Engineer: The target is an RNA-binding protein from unclassified Bacteroidota, possibly one domain of it: MRRSNTQPISAILKLVFSDLNIEKKLKEVELMNSWEEVTGKFIAAKTKNMYIKNKVLYVSIESSVMRNELILLREGLINRLNEKCGQEVITGIVIR

The starting antibody Fv: VH: EVQLVESGGSVVQPGRALRLSCAASGITLSDYHMYWVRQAPGKGLEWLGVIYSGSGETYYADSVKGRFTISRDNSKNTLYLQMNSLRIEDTAVYYCAKAMYGIGDLSNYESVWGQGTTVTVSS VL: QSVLTQPRSVSGSPGQSVTISCTGTSSDVEDLDFVSWYQQHPGKAPKFMIYDVSKRASGVPDRFSGSKSGNTASLIISGLQAEDEADYYCSSLDDDFVEVFGGGTQLTVL

The two are predicted to dock like this:
Amino acid sequence: MRRSNTQPISAILKLVFSDLNIEKKLKEVELMNSWEEVTGKFIAAKTKNMYIKNKVLYVSIESSVMRNELILLREGLINRLNEKCGQEVITGIVIR
Amino acid sequence: EVQLVESGGSVVQPGRALRLSCAASGITLSDYHMYWVRQAPGKGLEWLGVIYSGSGETYYADSVKGRFTISRDNSKNTLYLQMNSLRIEDTAVYYCAKAMYGIGDLSNYESVWGQGTTVTVSS
Amino acid sequence: QSVLTQPRSVSGSPGQSVTISCTGTSSDVEDLDFVSWYQQHPGKAPKFMIYDVSKRASGVPDRFSGSKSGNTASLIISGLQAEDEADYYCSSLDDDFVEVFGGGTQLTVL
Repeated sequence: MRRSNTQPISAILKLVFSDLNIEKKLKEVELMNSWEEVTGKFIAAKTKNMYIKNKVLYVSIESSVMRNELILLREGLINRLNEKCGQEVITGIVIR
Repeated sequence: EVQLVESGGSVVQPGRALRLSCAASGITLSDYHMYWVRQAPGKGLEWLGVIYSGSGETYYADSVKGRFTISRDNSKNTLYLQMNSLRIEDTAVYYCAKAMYGIGDLSNYESVWGQGTTVTVSS
Repeated sequence: QSVLTQPRSVSGSPGQSVTISCTGTSSDVEDLDFVSWYQQHPGKAPKFMIYDVSKRASGVPDRFSGSKSGNTASLIISGLQAEDEADYYCSSLDDDFVEVFGGGTQLTVL
């Protein structure tokens, strides 16, 4: 056997981290795809530039009325979006 | 079953004030955007204004801005339209309505209307 | 003034189909994605029939359908019945939740 134990252990750890990162990204996509189901077709059609960074969902909405209403509902939106994913994917929403 | 019942419509002289009420059942009013809409005899529907579910802020059509005020009393589950400086052209059937698109109830997008109350402004 | 234009009246015979049009200006309604339709019988409140162009409200028969093409939305009523005789209003919704109504169309069933 010409392989070292350090090399096989390192390869296993990288594979585990890769699988966990893929699963994280898939759950983030699932959460973002749930936006329309949670907010309805009208708000979803007016939502731009949606992404997740550091467990925070960022959305852009041009209407200040619509932003102000969504800001008041942030905690409920977080709970329902995470519920659709079956786990805590996000801990906050920034509406700008 | 969601029901909206308007009341307070009467015959009044120009320049007078009148307050309309809209009693709601089957919903909590503060969870929804609520409208007032009127229909003059033989005419179409005219949107008058909204009270927003979250903020409770109001927005009005130009035709009534400054004269009409929308408010709600959450303890009575009742929406109000205060109409000041009434004019002959304010003669109409007045409806309250639950708006179809809001962020307070994502499972029900349906608009629901009351049966209306009639305001007649005449000398 | 309404930014949504409807014909003043349309008519049809029982069992036929009619189409009621709703044409927007280009100001705030680019493609009319959030058009609704209301039915109003004489002396009654408007009844919510169609939303999001083509979705039927609860309890609305499938002979009522909606579509759009360009800047025109359409309400299509197939299999006309006498009780379909009413006024029909289209509406659109802007970003501030303001609903704009068309002028209404009187449907007569001959």

Where does it sit?

Analyst: On a mostly helical face. The heavy chain (HC) surrounds target Glu69 and reaches Leu73, while the light chain (LC) covers target Phe42, Lys46 and Ser63. Numbering is sequential along each chain, and residues without HC or LC are the target's. All structures and binding effects are computed estimates, untested by experiment.

Engineer: What do HC Tyr101→Arg, HC Leu106→Ser and LC Phe97→Tyr do?

Analyst: The variant ranks far worse, with no reliable pose. Originally both aromatics lie against Phe42, and HC Leu106 meets Val38, Thr39 and Arg80. Adding polarity at these contacts may be costly, but no single mutation can be blamed.

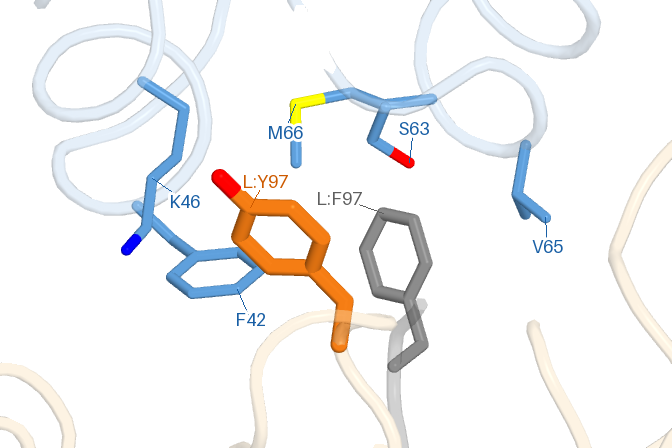
LC Phe97→Tyr overlaid on the earlier pose near Phe42 and Met66, with the old side chain gray, the new orange and target residues blue. These views use one predicted model apiece and draw its polar contacts as dashes; the text follows the consensus of the predictions, so the two can differ.

Engineer: And HC Ser55→Thr?

Analyst: It ranks better and is carried forward. This CDR-H2 residue keeps its backbone and side-chain hydrogen bonds to Glu69 and now touches Asn68. Threonine's extra methyl probably adds packing without sacrificing the hydroxyl.

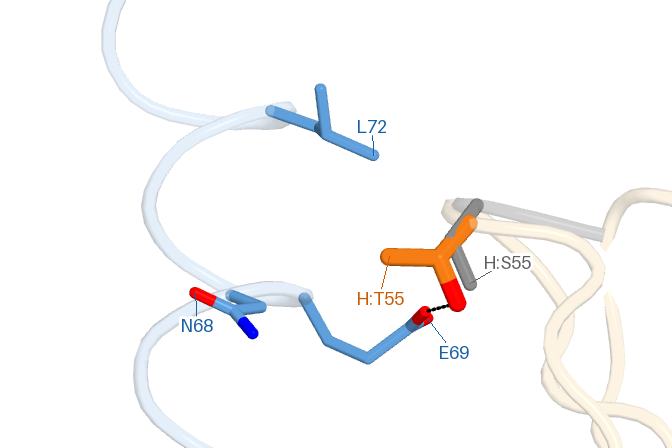
HC Ser55→Thr beside Asn68, Glu69 and Leu72.

Engineer: What about HC Gly54→Leu, HC Ile103→Val and HC Asp105→Leu?

Analyst: Together they outperform the best design so far in silico, and all are kept. HC Leu54 retains glycine's backbone hydrogen bond to Glu69 and adds packing against Glu69, Leu72 and Leu73. In CDR-H3, HC Val103 adds Leu70 to its contacts with Glu69 and Leu73, while HC Leu105 grazes Val38 and Gly76 where aspartate had no stable partner. Covering more nonpolar surface plausibly helps, though the credit is shared.

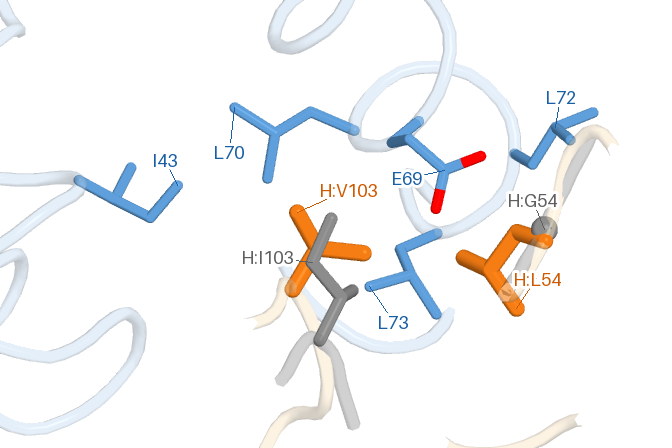
HC Ile103→Val and HC Gly54→Leu near Glu69, Leu70, Leu72 and Leu73.

Engineer: How do HC Leu106→Tyr, HC Ser107→Tyr and LC Asp94→Thr fare?

Analyst: This set ranks better and becomes the best design so far. HC Tyr107 rests against Gly40, whose lack of a side chain may leave room for a ring; serine made no lasting contact. HC 106 loses a faint touch on Arg80, and LC 94 still only brushes Phe42. The new contact is suggestive, but its contribution isn't isolated.

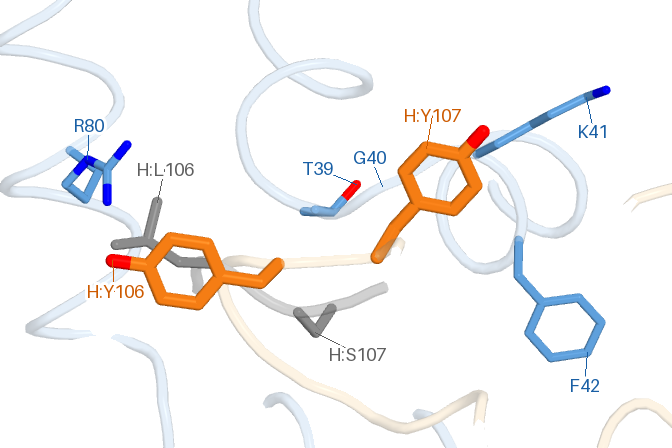
HC Ser107→Tyr and HC Leu106→Tyr near Gly40 and Arg80.

Engineer: What comes of HC Leu105→Trp, LC Asp95→Glu and LC Asp96→His?

Analyst: They underperform in silico. Tryptophan extends beyond Arg80 to Leu73, Gly76 and Leu77. In CDR-L3, however, LC Glu95 loses the salt bridge to Lys46, and LC His96 loses the hydrogen bond to Ser63 and loosens from Val65. Those losses may outweigh the added packing.

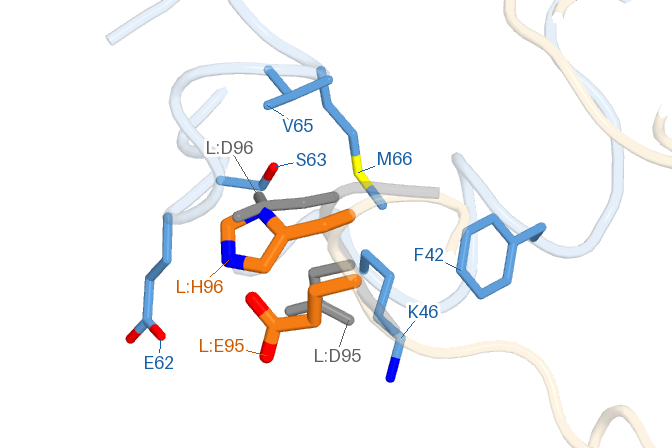
LC Asp95→Glu and LC Asp96→His near Lys46, Ser63 and Val65.

Engineer: And HC Tyr52→Lys?

Analyst: Far worse in the ranking, and the complex cannot be modeled confidently. The tyrosine lies against Val65, and a flexible, charged chain is probably a poor substitute for its broad ring.

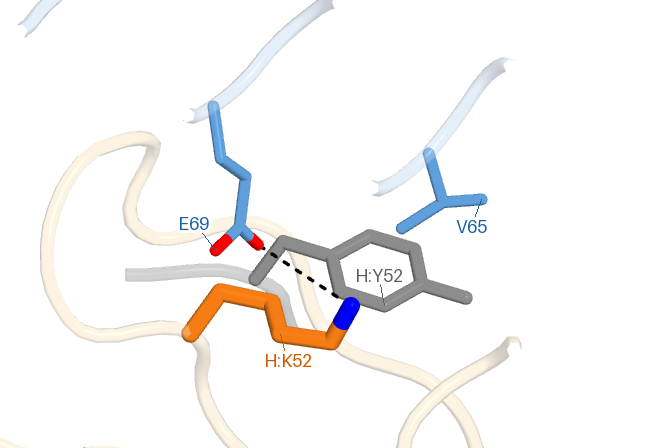
HC Tyr52→Lys beside Val65 and Glu69.

Engineer: What does LC Asp95→Ser do?

Analyst: It ranks worse. The backbone hydrogen bond to Ser63 survives, but the packing and salt bridge with Lys46 disappear. That pairing seems worth more than relief from the nearby negative charge of Glu62.

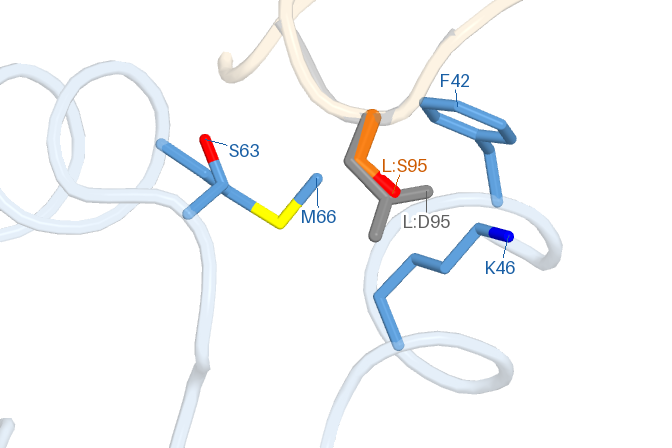
LC Asp95→Ser near Lys46 and Ser63.

Engineer: How about HC Gly104→Ser?

Analyst: The ranking is essentially unchanged, so glycine stays. Serine skims Val38 as well as Leu73. HC Leu105 gains contact with Leu73 and a backbone hydrogen bond to Arg80, while LC Asp31 loses its salt bridge to Lys46. These shifts may cancel.

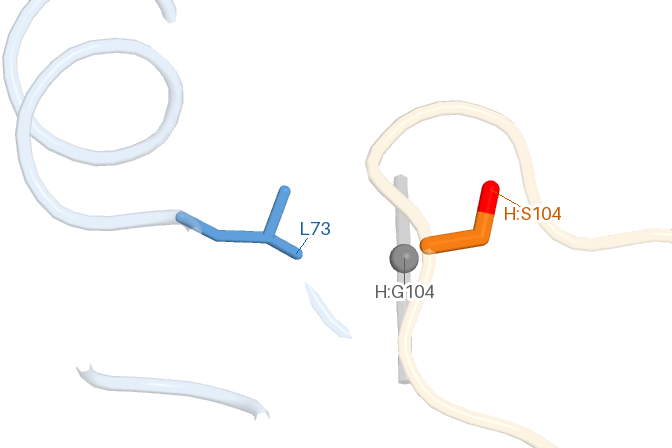
HC Gly104→Ser beside Leu73.

Engineer: What happens with HC Tyr101→Phe, HC Tyr106→Phe and LC Phe97→Leu?

Analyst: They underperform badly in silico, leaving no trustworthy pose. HC Tyr106 had no stable contact, so suspicion falls on the other two: both touched Phe42, and LC Phe97 also reached Ile43 and Met66.

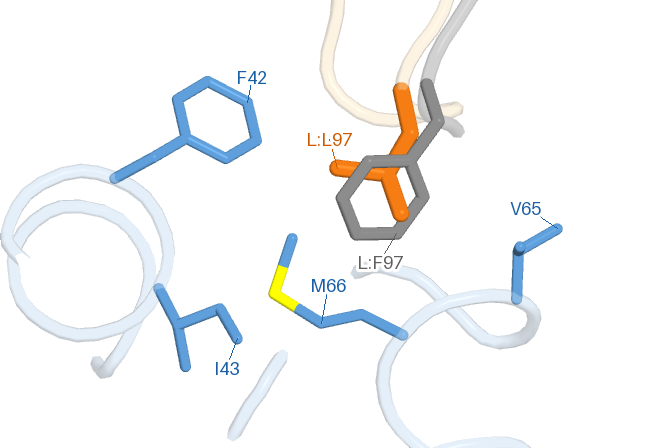
LC Phe97→Leu near Phe42, Ile43 and Met66.

Engineer: And HC Ser53→Ala, HC Leu105→Met and HC Tyr107→Asp?

Analyst: These rank about level and aren't adopted. Alanine gives up a hydrogen bond to Glu69, and aspartate leaves Gly40. Methionine trades Arg80 for Val38, Leu73, Gly76 and Leu77, perhaps compensating. Elsewhere, a salt bridge forms between LC Asp52 and Lys41, while the one between LC Asp31 and Lys46 breaks.

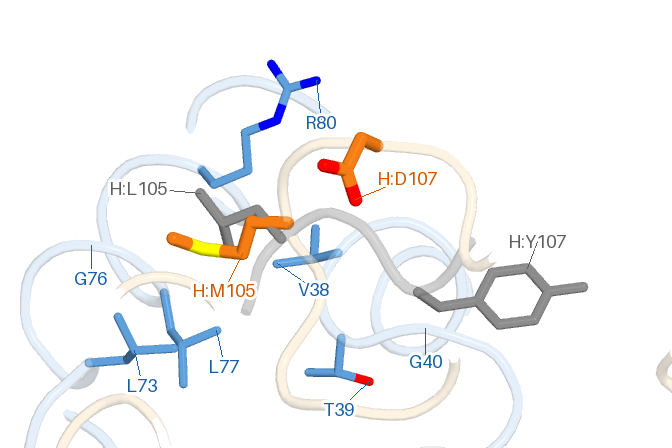
HC Leu105→Met and HC Tyr107→Asp near Val38, Gly40, Leu73 and Arg80.

Engineer: What about HC Tyr107→Ala, LC Asp95→Ser and LC Phe97→Leu?

Analyst: That combination ranks far worse. HC 107 loses Gly40, LC 95 loses Lys46, and HC Leu105 slips off Arg80. LC Leu97 keeps Phe42 but no longer reaches Ile43 or Met66. The drop exceeds that of LC Asp95→Ser alone, so the lost packing probably matters too.

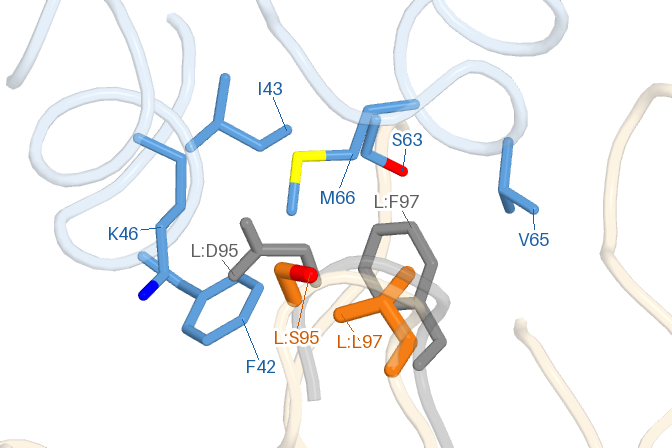
LC Asp95→Ser and LC Phe97→Leu near Phe42, Ile43, Lys46 and Met66.

Engineer: How does a round with HC Tyr52→Ala, LC Asp95→Tyr and LC Phe97→Met go?

Analyst: It underperforms heavily in silico, and the pose is uncertain. It removes the ring at Val65, the charge facing Lys46 and the ring at Phe42, Ile43 and Met66. Any of these could contribute.

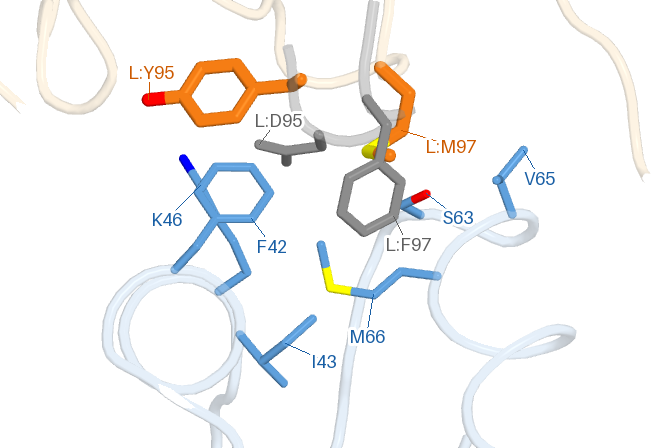
LC Asp95→Tyr and LC Phe97→Met overlaid on the earlier pose near Phe42, Lys46 and Met66.

Engineer: And HC His33→Arg, HC Thr55→Lys and LC Phe97→Leu?

Analyst: The design ranks much worse, with no dependable placement. HC His33, in CDR-H1, contacted Glu69, and HC Thr55 hydrogen-bonded to it. Positive charges might seem to suit a glutamate, but these long chains may crowd it. The accompanying loss of the LC Phe97 ring prevents a clean verdict.

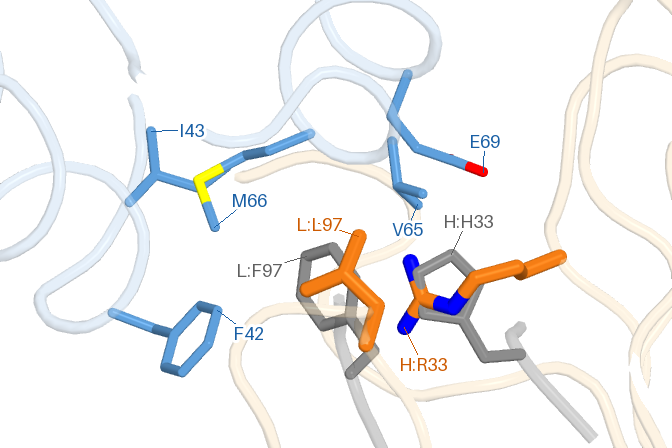
LC Phe97→Leu and HC His33→Arg near Phe42, Met66 and Glu69.

Engineer: What does HC Tyr101→Phe do alone?

Analyst: It ranks far worse. Both rings lie against Phe42, so the contacts don't explain the drop. The hydroxyl appears important, though its role is unresolved.

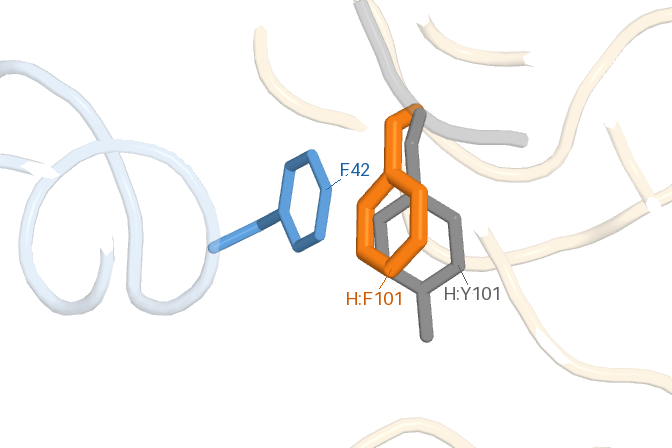
HC Tyr101→Phe beside Phe42.

Engineer: How about HC Ser53→Ala, LC Asp31→Glu and LC Thr94→Ile?

Analyst: This variant underperforms in silico. Alanine again loses the Glu69 hydrogen bond, LC Glu31 in CDR-L1 loses the Lys46 salt bridge, and LC 94 remains marginal at Phe42. LC Asp95 also loses its packing with Lys46 and its backbone bond to Ser63. Since HC Ala53 appeared in a level round, the LC disruption is the likelier cause.

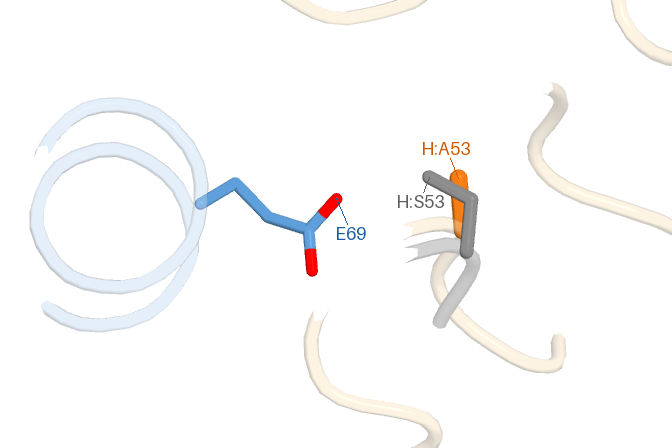
HC Ser53→Ala beside Glu69.

Engineer: And HC Leu54→Phe, HC Tyr101→Ile and HC Leu105→Lys?

Analyst: They rank far worse. HC Phe54 preserves leucine's contacts, HC Ile101 still meets Phe42, and HC Lys105 only grazes Arg80, a like charge. Given the previous HC 101 variants, losing that tyrosine is a plausible cause.

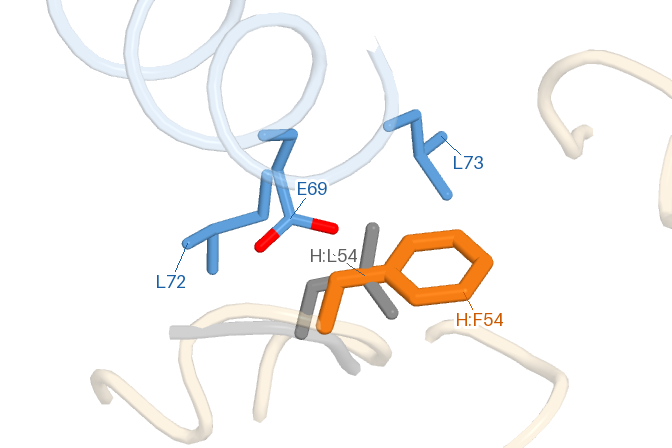
HC Leu54→Phe near Glu69, Leu72 and Leu73.

Engineer: What about HC Tyr107→Lys?

Analyst: It ranks about the same, so tyrosine stays. Lysine exchanges the Gly40 contact for a hydrogen bond to the Glu37 backbone, while HC Tyr52 and HC Ser53 add contacts with Glu69. A ring seems optional here.

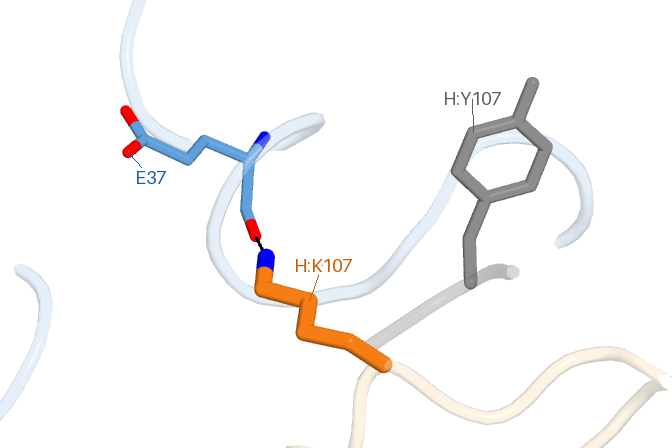
HC Tyr107→Lys near Glu37, with the old binder overlaid on the new pose.

Engineer: Which design is best overall?

Analyst: The one from the fourth round, carrying HC Gly54→Leu, HC Ser55→Thr, HC Ile103→Val, HC Asp105→Leu, HC Leu106→Tyr, HC Ser107→Tyr and LC Asp94→Thr. It ranks far better than the start, with a confidently predicted interface.

Its sequence: VH: EVQLVESGGSVVQPGRALRLSCAASGITLSDYHMYWVRQAPGKGLEWLGVIYSLTGETYYADSVKGRFTISRDNSKNTLYLQMNSLRIEDTAVYYCAKAMYGVGLYYNYESVWGQGTTVTVSS VL: QSVLTQPRSVSGSPGQSVTISCTGTSSDVEDLDFVSWYQQHPGKAPKFMIYDVSKRASGVPDRFSGSKSGNTASLIISGLQAEDEADYYCSSLTDDFVEVFGGGTQLTVL

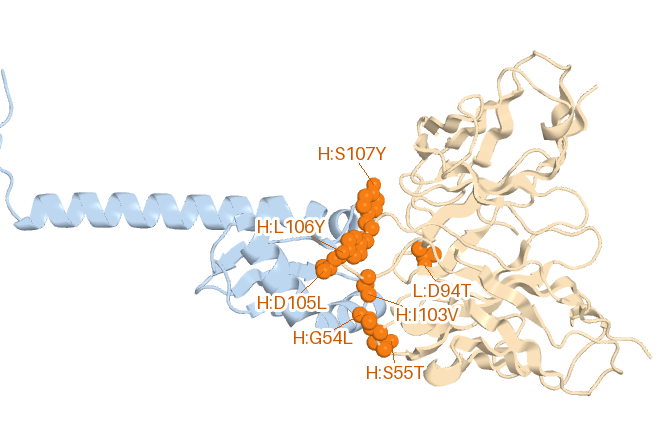
The final complex, with the target pale blue, the binder pale orange and mutated side chains as orange spheres.

Engineer: So what does this target want from a binder?

Analyst: The predictions favor aromatics around its hydrophobic residues: HC Tyr101, hydroxyl included, and LC Phe34 at Phe42, HC Tyr52 at Val65, and LC Phe97 across Phe42, Ile43 and Met66. Every variant replacing LC Phe97 ranks far worse, although it is never changed alone.

At Glu69 they favor compact hydrogen-bond donors, especially HC Thr55, with nonpolar HC Leu54 and HC Val103 covering the adjacent leucines. At Lys46 and Ser63 they favor short acids: LC Asp31, LC Asp95 and LC Asp96. HC 104 and HC 107 look more tolerant.

The predictions argue against replacing HC Tyr52 or HC Tyr101, giving up the LC Phe97 ring, and lengthening or neutralizing the aspartates that face Lys46.